The target was a CARD domain-containing protein from Astyanax mexicanus, possibly represented here by a single domain.

Target sequence: LPGSPGREPLNCRDESFVDRNRAELVQRVSSVMPLADVLMSRGMLKNEPYSEIQAERTSQAKMRALFRFLKGRNQKVAFFHALKKNEPFLVEELEGERSTN

The starting binder was a helical minibinder of 66 residues: NPPSADELQDLRNMRRTLEKAVERGATEEQLRAKIKLERKERGGRFPKELDEVFDAVLAHFKRVNQ

The two are predicted to dock like this:
């Protein structure tokens, strides 16, 4: 990339949050299907991936499956916004932890 | 069927997240909305285990807000 000093765009911060917190999100997101629903409604998750996520028994397995399909920046940004709406407590916690260390 | 080890860990993680949210000022309305969502997402599975988690979170809420 040609030098990009200074502020990152909001989409880069949103994507960075998702990538940086991937392991914690796998362990801590408890209601995965509402997130998958948002992605599907926006055409960012197809029927077969949705069914694979739905079939998993645990939230951890559902999140791992979702992340296998979450490849592009736009999908990660949409996921982040859905996450803030559906897991606001977890997002607030993780944003707070980022600022301290 | 009882929850698996992974499902129990999920419930423990949820309890931790909600108790921290209480300490950051989550309202009773917000907590009850989250509880309703979590019961719906499990389709009625693990009712005893969910009751234990949510009773503990709401008891923590009352203690913090007295």
């Amino acid at each position: 990339l040609p030098g990009s000093p200074g502020r990152e765009p909001l989409n880069c911060r949103d994507e960075s949050f998702v990538d940086r917190n991937r392991a914690e999100l796998v362990q801590r997101v408890s209601s995965v299907m509402p997130l998958a629903d948002v992605l599907m409604s926006r055409g960012m998750l197809k029927n077969e991936p949705y069914s694979e996520i739905q079939a998993e028994r645990t939230s951890q397995a559902k999140m791992r499956a979702l992340f296998r399909f979450l490849k592009g920046r736009n999908q990660k940004v949409a996921f982040f916004h859905a996450l803030k709406k559906n897991e606001p407590f977890l997002v607030e916690e993780l944003e707070g932890e980022r600022s301290t260390n | 069927n009882p929850p698996s080890a992974d499902e129990l860990q999920d419930l423990r993680n949820m309890r931790r997240t909600l108790e921290k949210a209480v300490e950051r000022g989550a309202t009773e309305e917000q907590l009850r909305a989250k509880i309703k969502l979590e019961r719906k997402e499990r389709g009625g599975r693990f009712p005893k285990e969910l009751d234990e988690v949510f009773d503990a979170v709401l008891a923590h809420f009352k203690r913090v807000n007295q």

The site spanned three stretches of the target, each part helix and part loop. One ran from Q27 to P34, another was the largely polar region from Q54 to K62, and the third set F89 among the acidic E87, E92 and E93.

All structures and outcomes here were computed, and none was measured. Each design was built on, and compared with, the best one so far, called the reference.

## Design 1

The binder was mutated from R to L at position 16 in helix 1 and R to Y at position 42 in helix 2. R16 had formed a salt bridge with target E93 but lay near the similarly charged target R28, while R42 had grazed target S30.

Predicted binding improved greatly, and this design became the reference. L16 rested against target R28, and Y42 found no stable partner. Replacing charge repulsion with nonpolar contact probably helped, although neither mutation was tested alone.

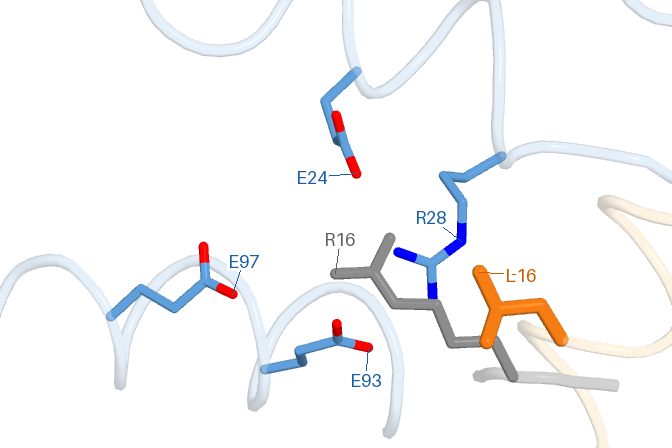
R to L at position 16 near target E24, R28, E93 and E97, with the old side chain gray, the new one orange and target residues blue. The close-ups each come from a single predicted structure, whose polar contacts are dashed; only those that persist from model to model count as bonds in the text.

## Design 2

The mutation was A to L at position 26, in the binder's loop, where alanine had touched target F89.

By the model's reckoning, this variant bound far more weakly than the reference, and it was dropped. Leucine still touched F89, so the contacts did not explain the loss. The loop may have accommodated the extra bulk poorly.

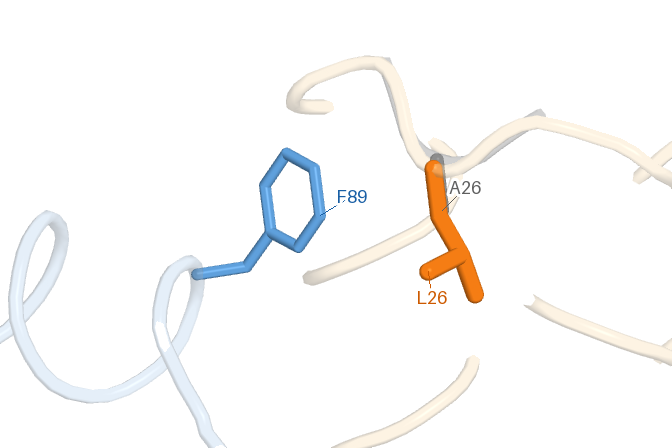
A to L at position 26, beside target F89.

## Design 3

This design combined Q to D at position 9, D to A at position 10, R to K at position 15 and K to E at position 36. In helix 1, D10 had touched target T58 and hydrogen-bonded to target S59 and Q60, while Q9 had brushed Q60. Binder R15 and K36 had no lasting target contacts.

The computed binding call was a gain, and all four mutations entered the reference. D9 and A10 only skimmed the target, and K15 and E36 stayed clear. Elsewhere, binder D6 and Y42 gained hydrogen bonds to target Q60 and S30, respectively, and binder E41 paired with target K62. A smaller residue at position 10 may have let the helices settle better.

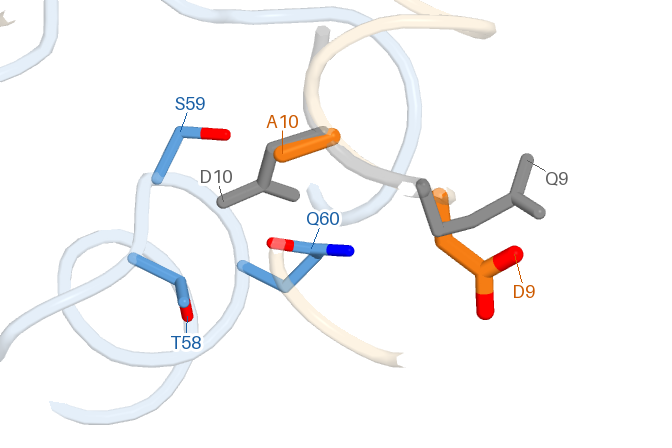
D to A at position 10 and Q to D at position 9, with target T58, S59 and Q60.

## Design 4

The mutations were E to M at position 7, R to G at position 24, L to I at position 37 and R to P at position 45. E7 and R24 had formed salt bridges with target R57 and E92, respectively. L37 had grazed target S31, and R45 had hydrogen-bonded to the backbone of target R57.

Together they sharply decreased predicted affinity and were discarded. No reliable bound arrangement emerged. Lost salt bridges, or helices destabilized by glycine and proline, were plausible causes.

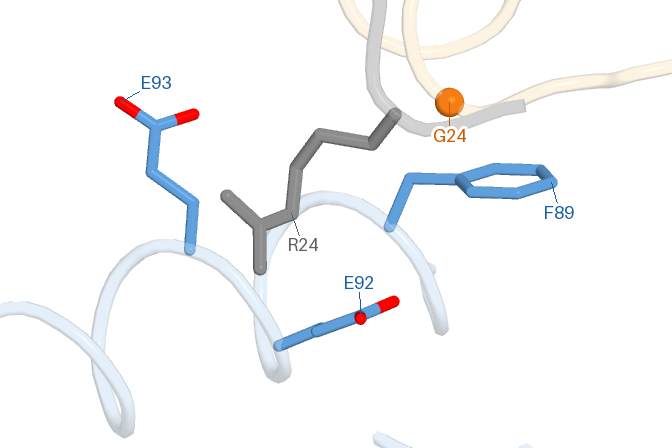
R to G at position 24, near target F89, E92 and E93.

## Design 5

E to Y at position 7 replaced the helix 1 glutamate that had paired with target R57.

With this mutation, the modelled complex was much weaker, and the reference stood. Tyrosine made no persistent target contact, and binder N13 lost contacts with target Q27. The charge pair apparently helped anchor this end of the helix.

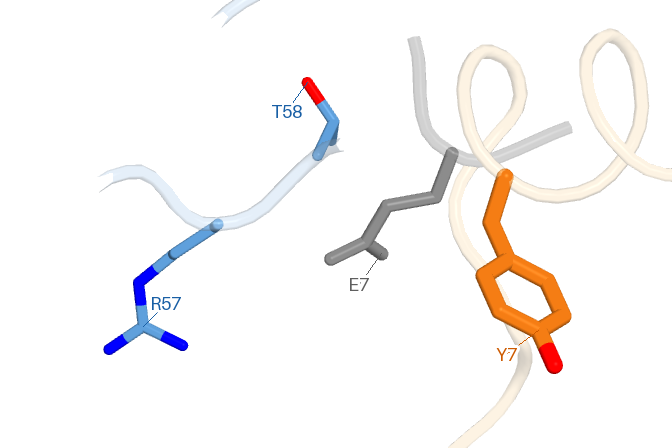
E to Y at position 7, with target R57 and T58.

## Design 6

K to S at position 20 replaced a helix 1 lysine that had formed a salt bridge with target E93.

In the prediction, this variant looked about as good as the reference, and it was not adopted. Serine hydrogen-bonded to the same glutamate, which perhaps offset the missing charge pair.

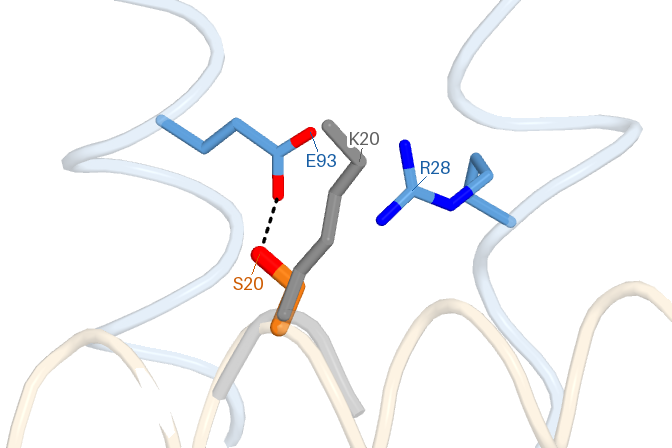
K to S at position 20, with target R28 and E93.

## Design 7

The mutation was T to R at position 17 in helix 1. Threonine had hydrogen-bonded to both the backbone and side chain of target R28.

Predicted binding deteriorated severely, so threonine stayed. The model could not place the variant with confidence. A long, positive side chain probably crowded and repelled target R28.

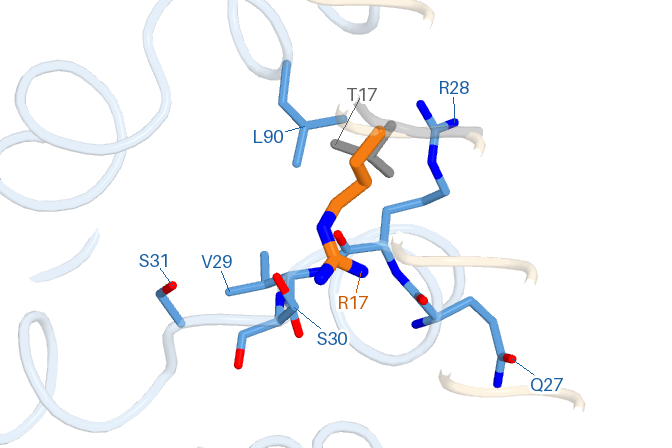
T to R at position 17, overlaid on the reference pose near target Q27 to S31 and L90.

## Design 8

A to Q at position 10 lengthened a side chain that had only brushed target S59 and Q60.

The model judged this a much weaker binder than the reference, and alanine was kept. Glutamine hydrogen-bonded to the backbone of target S59, but binder N13 and T17 lost hydrogen bonds to target Q27 and R28, respectively. The local gain seemed to disturb the fit farther along helix 1.

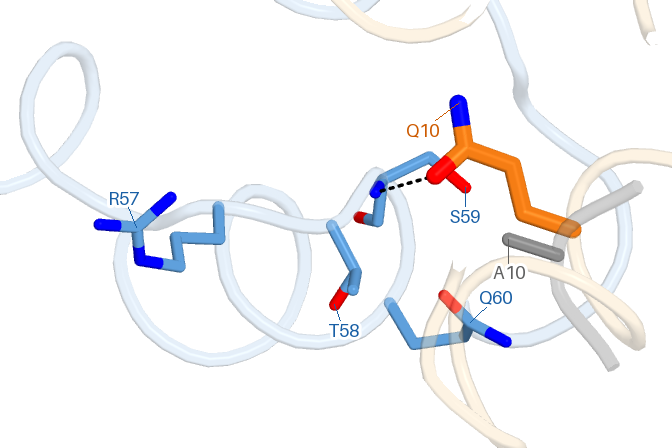
A to Q at position 10, with target R57 to Q60.

## Design 9

Helix 1 received D to Y at position 9 and A to L at position 21. D9 had scarcely reached target Q60, while A21 had rested on target F89.

The predicted result was a large loss, and neither mutation was retained. There was no dependable pose to inspect, though either bulkier residue could have obstructed the helix's approach.

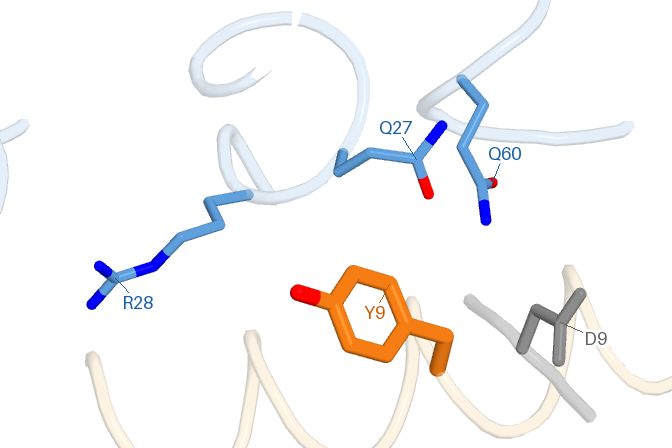
D to Y at position 9, near target Q27, R28 and Q60.

## Design 10

The mutation was E to I at position 38 in helix 2, where glutamate had hydrogen-bonded to target S30 and S31.

This change increased predicted affinity and was carried into the reference. Isoleucine lay against target S30, and binder E41 gained hydrogen bonds to the backbone of target V32 and M33. A nonpolar residue probably avoided the cost of partly burying a charge and let E41 sit closer.

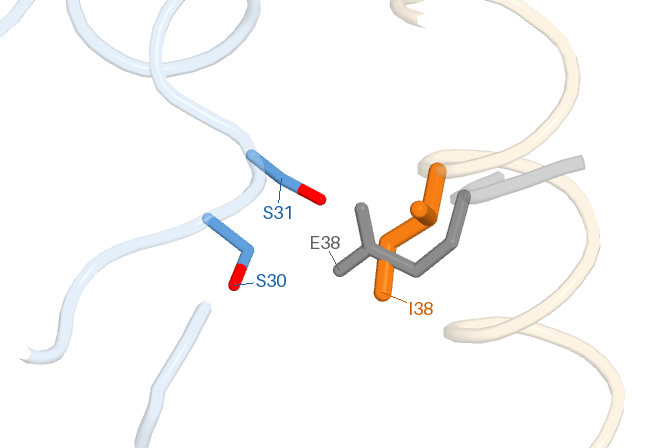
E to I at position 38, with target S30 and S31.

## Design 11

This design paired A to I at position 10 with R to V at position 45. A10 had lightly touched target T58 to Q60. R45, in helix 2, had hydrogen-bonded to the backbone of target E56 and leaned on target R57, close to the positive target K62.

With both introduced, the computed complex was far weaker, and the reference was unchanged. I10 made only glancing contact, V45 lost hold of the target, and the binder shifted. Crowding at position 10 and the loss of arginine's reach could each have contributed.

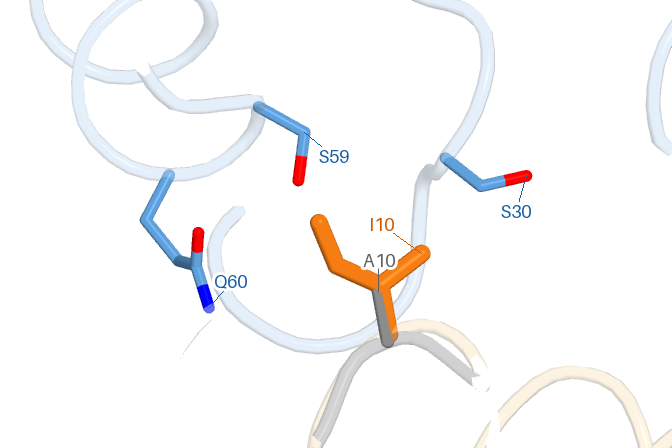
A to I at position 10 near target S30, S59 and Q60, with the old binder overlaid on the new pose.

## Design 12

The mutations were E to Y at position 7 and L to V at position 37. E7 had paired with target R57 and touched target T58, while L37 had grazed target S31 and P34.

The variant looked like a far worse binder in the model and was set aside. Its placement was uncertain, but the tyrosine, already damaging alone, was the likelier cause.

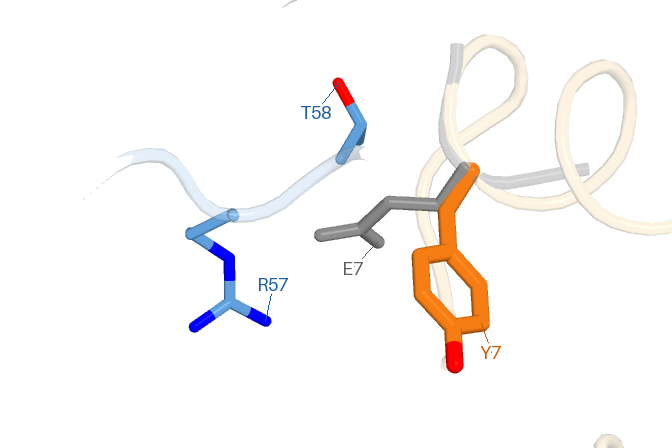
E to Y at position 7, overlaid on the reference pose beside target R57 and T58.

## Design 13

E to P at position 7 came with I to V at position 38. The glutamate had engaged target R57 and T58, and the isoleucine target S30.

Modelled binding deteriorated greatly, and both were rejected. V38 still touched target S30, but P7 had no steady partner, and binder E41 lost its salt bridge to target K62. Removing the charge at position 7 probably mattered, possibly compounded by proline's effect on the helix.

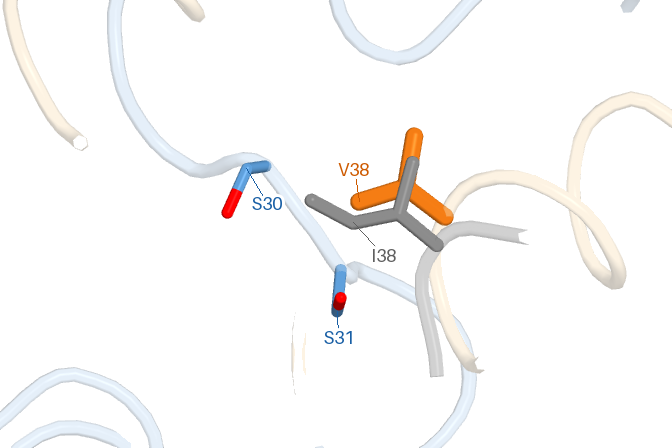
I to V at position 38, with target S30 and S31.

## Design 14

The mutations were E to Q at position 7, R to K at position 24, I to L at position 38 and Y to F at position 42. E7 and R24 had paired with target R57 and E92, and I38 had touched target S30. Y42 had hydrogen-bonded to that serine's backbone and also contacted target S59 and K62.

By the model's estimate, this variant bound far more weakly, and the reference held. Q7, K24 and L38 touched target T58, E92 and S30, respectively, but both salt bridges vanished and F42 disengaged. Although conservative, the mutations removed specific polar interactions, which likely explained their joint cost.

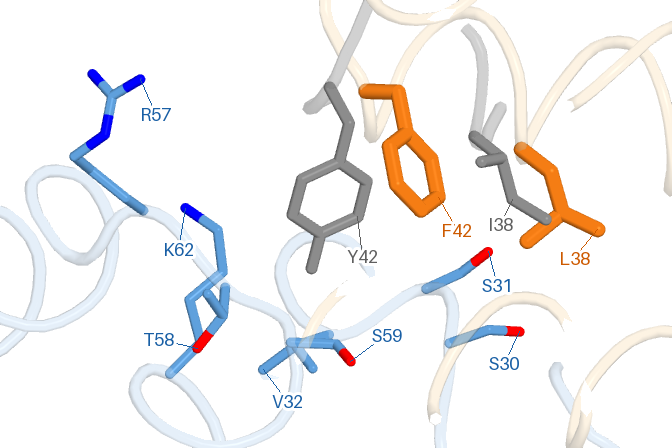
Y to F at position 42 and I to L at position 38, with target S30 to V32, R57 to S59 and K62.

## Design 15

T to W at position 17 replaced the threonine that had hydrogen-bonded to target R28.

The computed call was a large loss, and threonine remained. Tryptophan lay against R28 without those hydrogen bonds, and binder M14 lost contact with target S30. Like the arginine variant, this suggested that the position suited a small, hydroxyl-bearing residue.

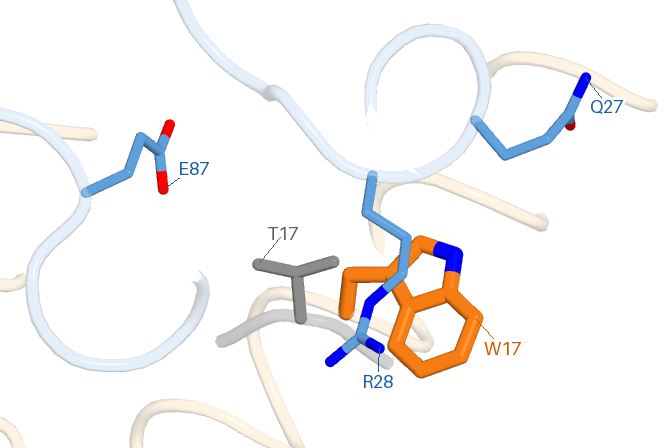
T to W at position 17, with target Q27, R28 and E87.

## Design 16

Helix 1 received E to L at position 7, A to L at position 10, L to A at position 16 and A to T at position 21. On the target, the old residues had respectively paired with R57, skimmed T58 to Q60, leaned on R28 and touched F89.

The combination greatly decreased expected affinity and was abandoned. No convincing pose was found. Losing the charge at position 7 and enlarging position 10 echoed earlier losses, but their effects could not be separated.

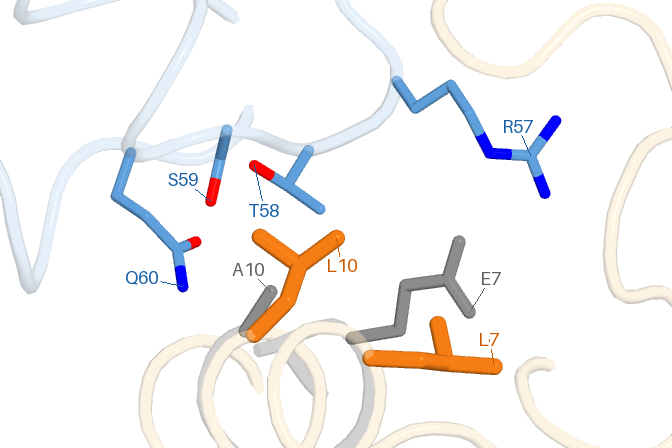
E to L at position 7 and A to L at position 10, overlaid on the reference pose near target R57 to Q60.

## Design 17

Helix 2 received Q to K at position 30 and E to Y at position 41. Q30 had rested on target F89. E41 had hydrogen-bonded to the backbone of target V32 and M33 and paired with target K62.

With these mutations, the predicted complex was much weaker, and neither was kept. The binder shifted, and K30 only grazed target F89. Y41 touched target S31, M33 and P34, which probably could not replace the glutamate's polar network.

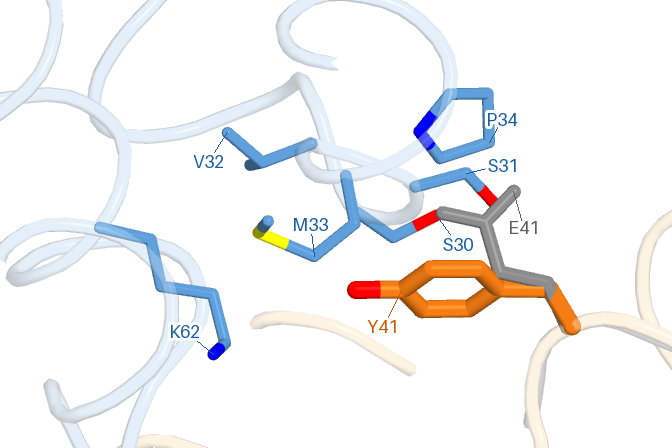
E to Y at position 41 near target S30 to P34 and K62, with the old binder overlaid on the new pose.

## The best design

Design 10 was the best overall, with predicted binding far better than at the start: NPPSADELDALRNMKLTLEKAVERGATEEQLRAKIELIRKEYGGRFPKELDEVFDAVLAHFKRVNQ

It carried D9, A10, K15, L16, E36, I38 and Y42, and its interface was modelled with confidence.

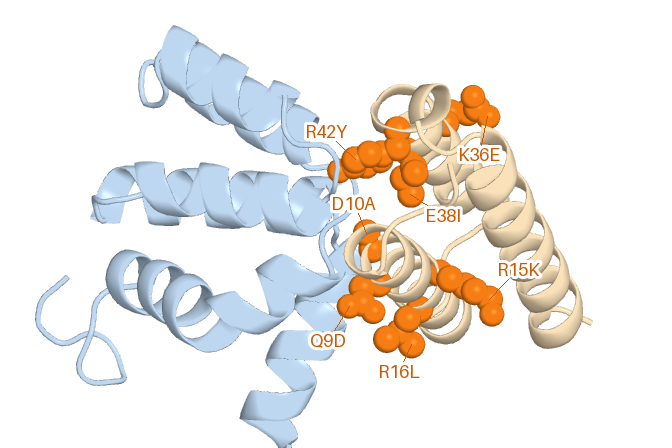
The final complex, with the target pale blue, the binder pale orange and side chains that differ from the start as orange spheres.

On helix 1, the predictions favored glutamate at position 7 facing target R57, a small alanine at position 10, and threonine at position 17 hydrogen-bonding to target R28. Leucine at position 16 also appeared to suit R28, though it was never tested alone, and position 20 accepted lysine or serine. Binder A21, A26 and Q30 surrounded target F89.

On helix 2, they favored nonpolar isoleucine over glutamate at position 38, against target S30. Binder E41, Y42 and R45 supplied hydrogen bonds to the target backbone, although these residues were only replaced in combinations. The predictions argued against removing the charge at position 7 or adding bulk at positions 10, 17 and 26, even when the larger residue still touched the target.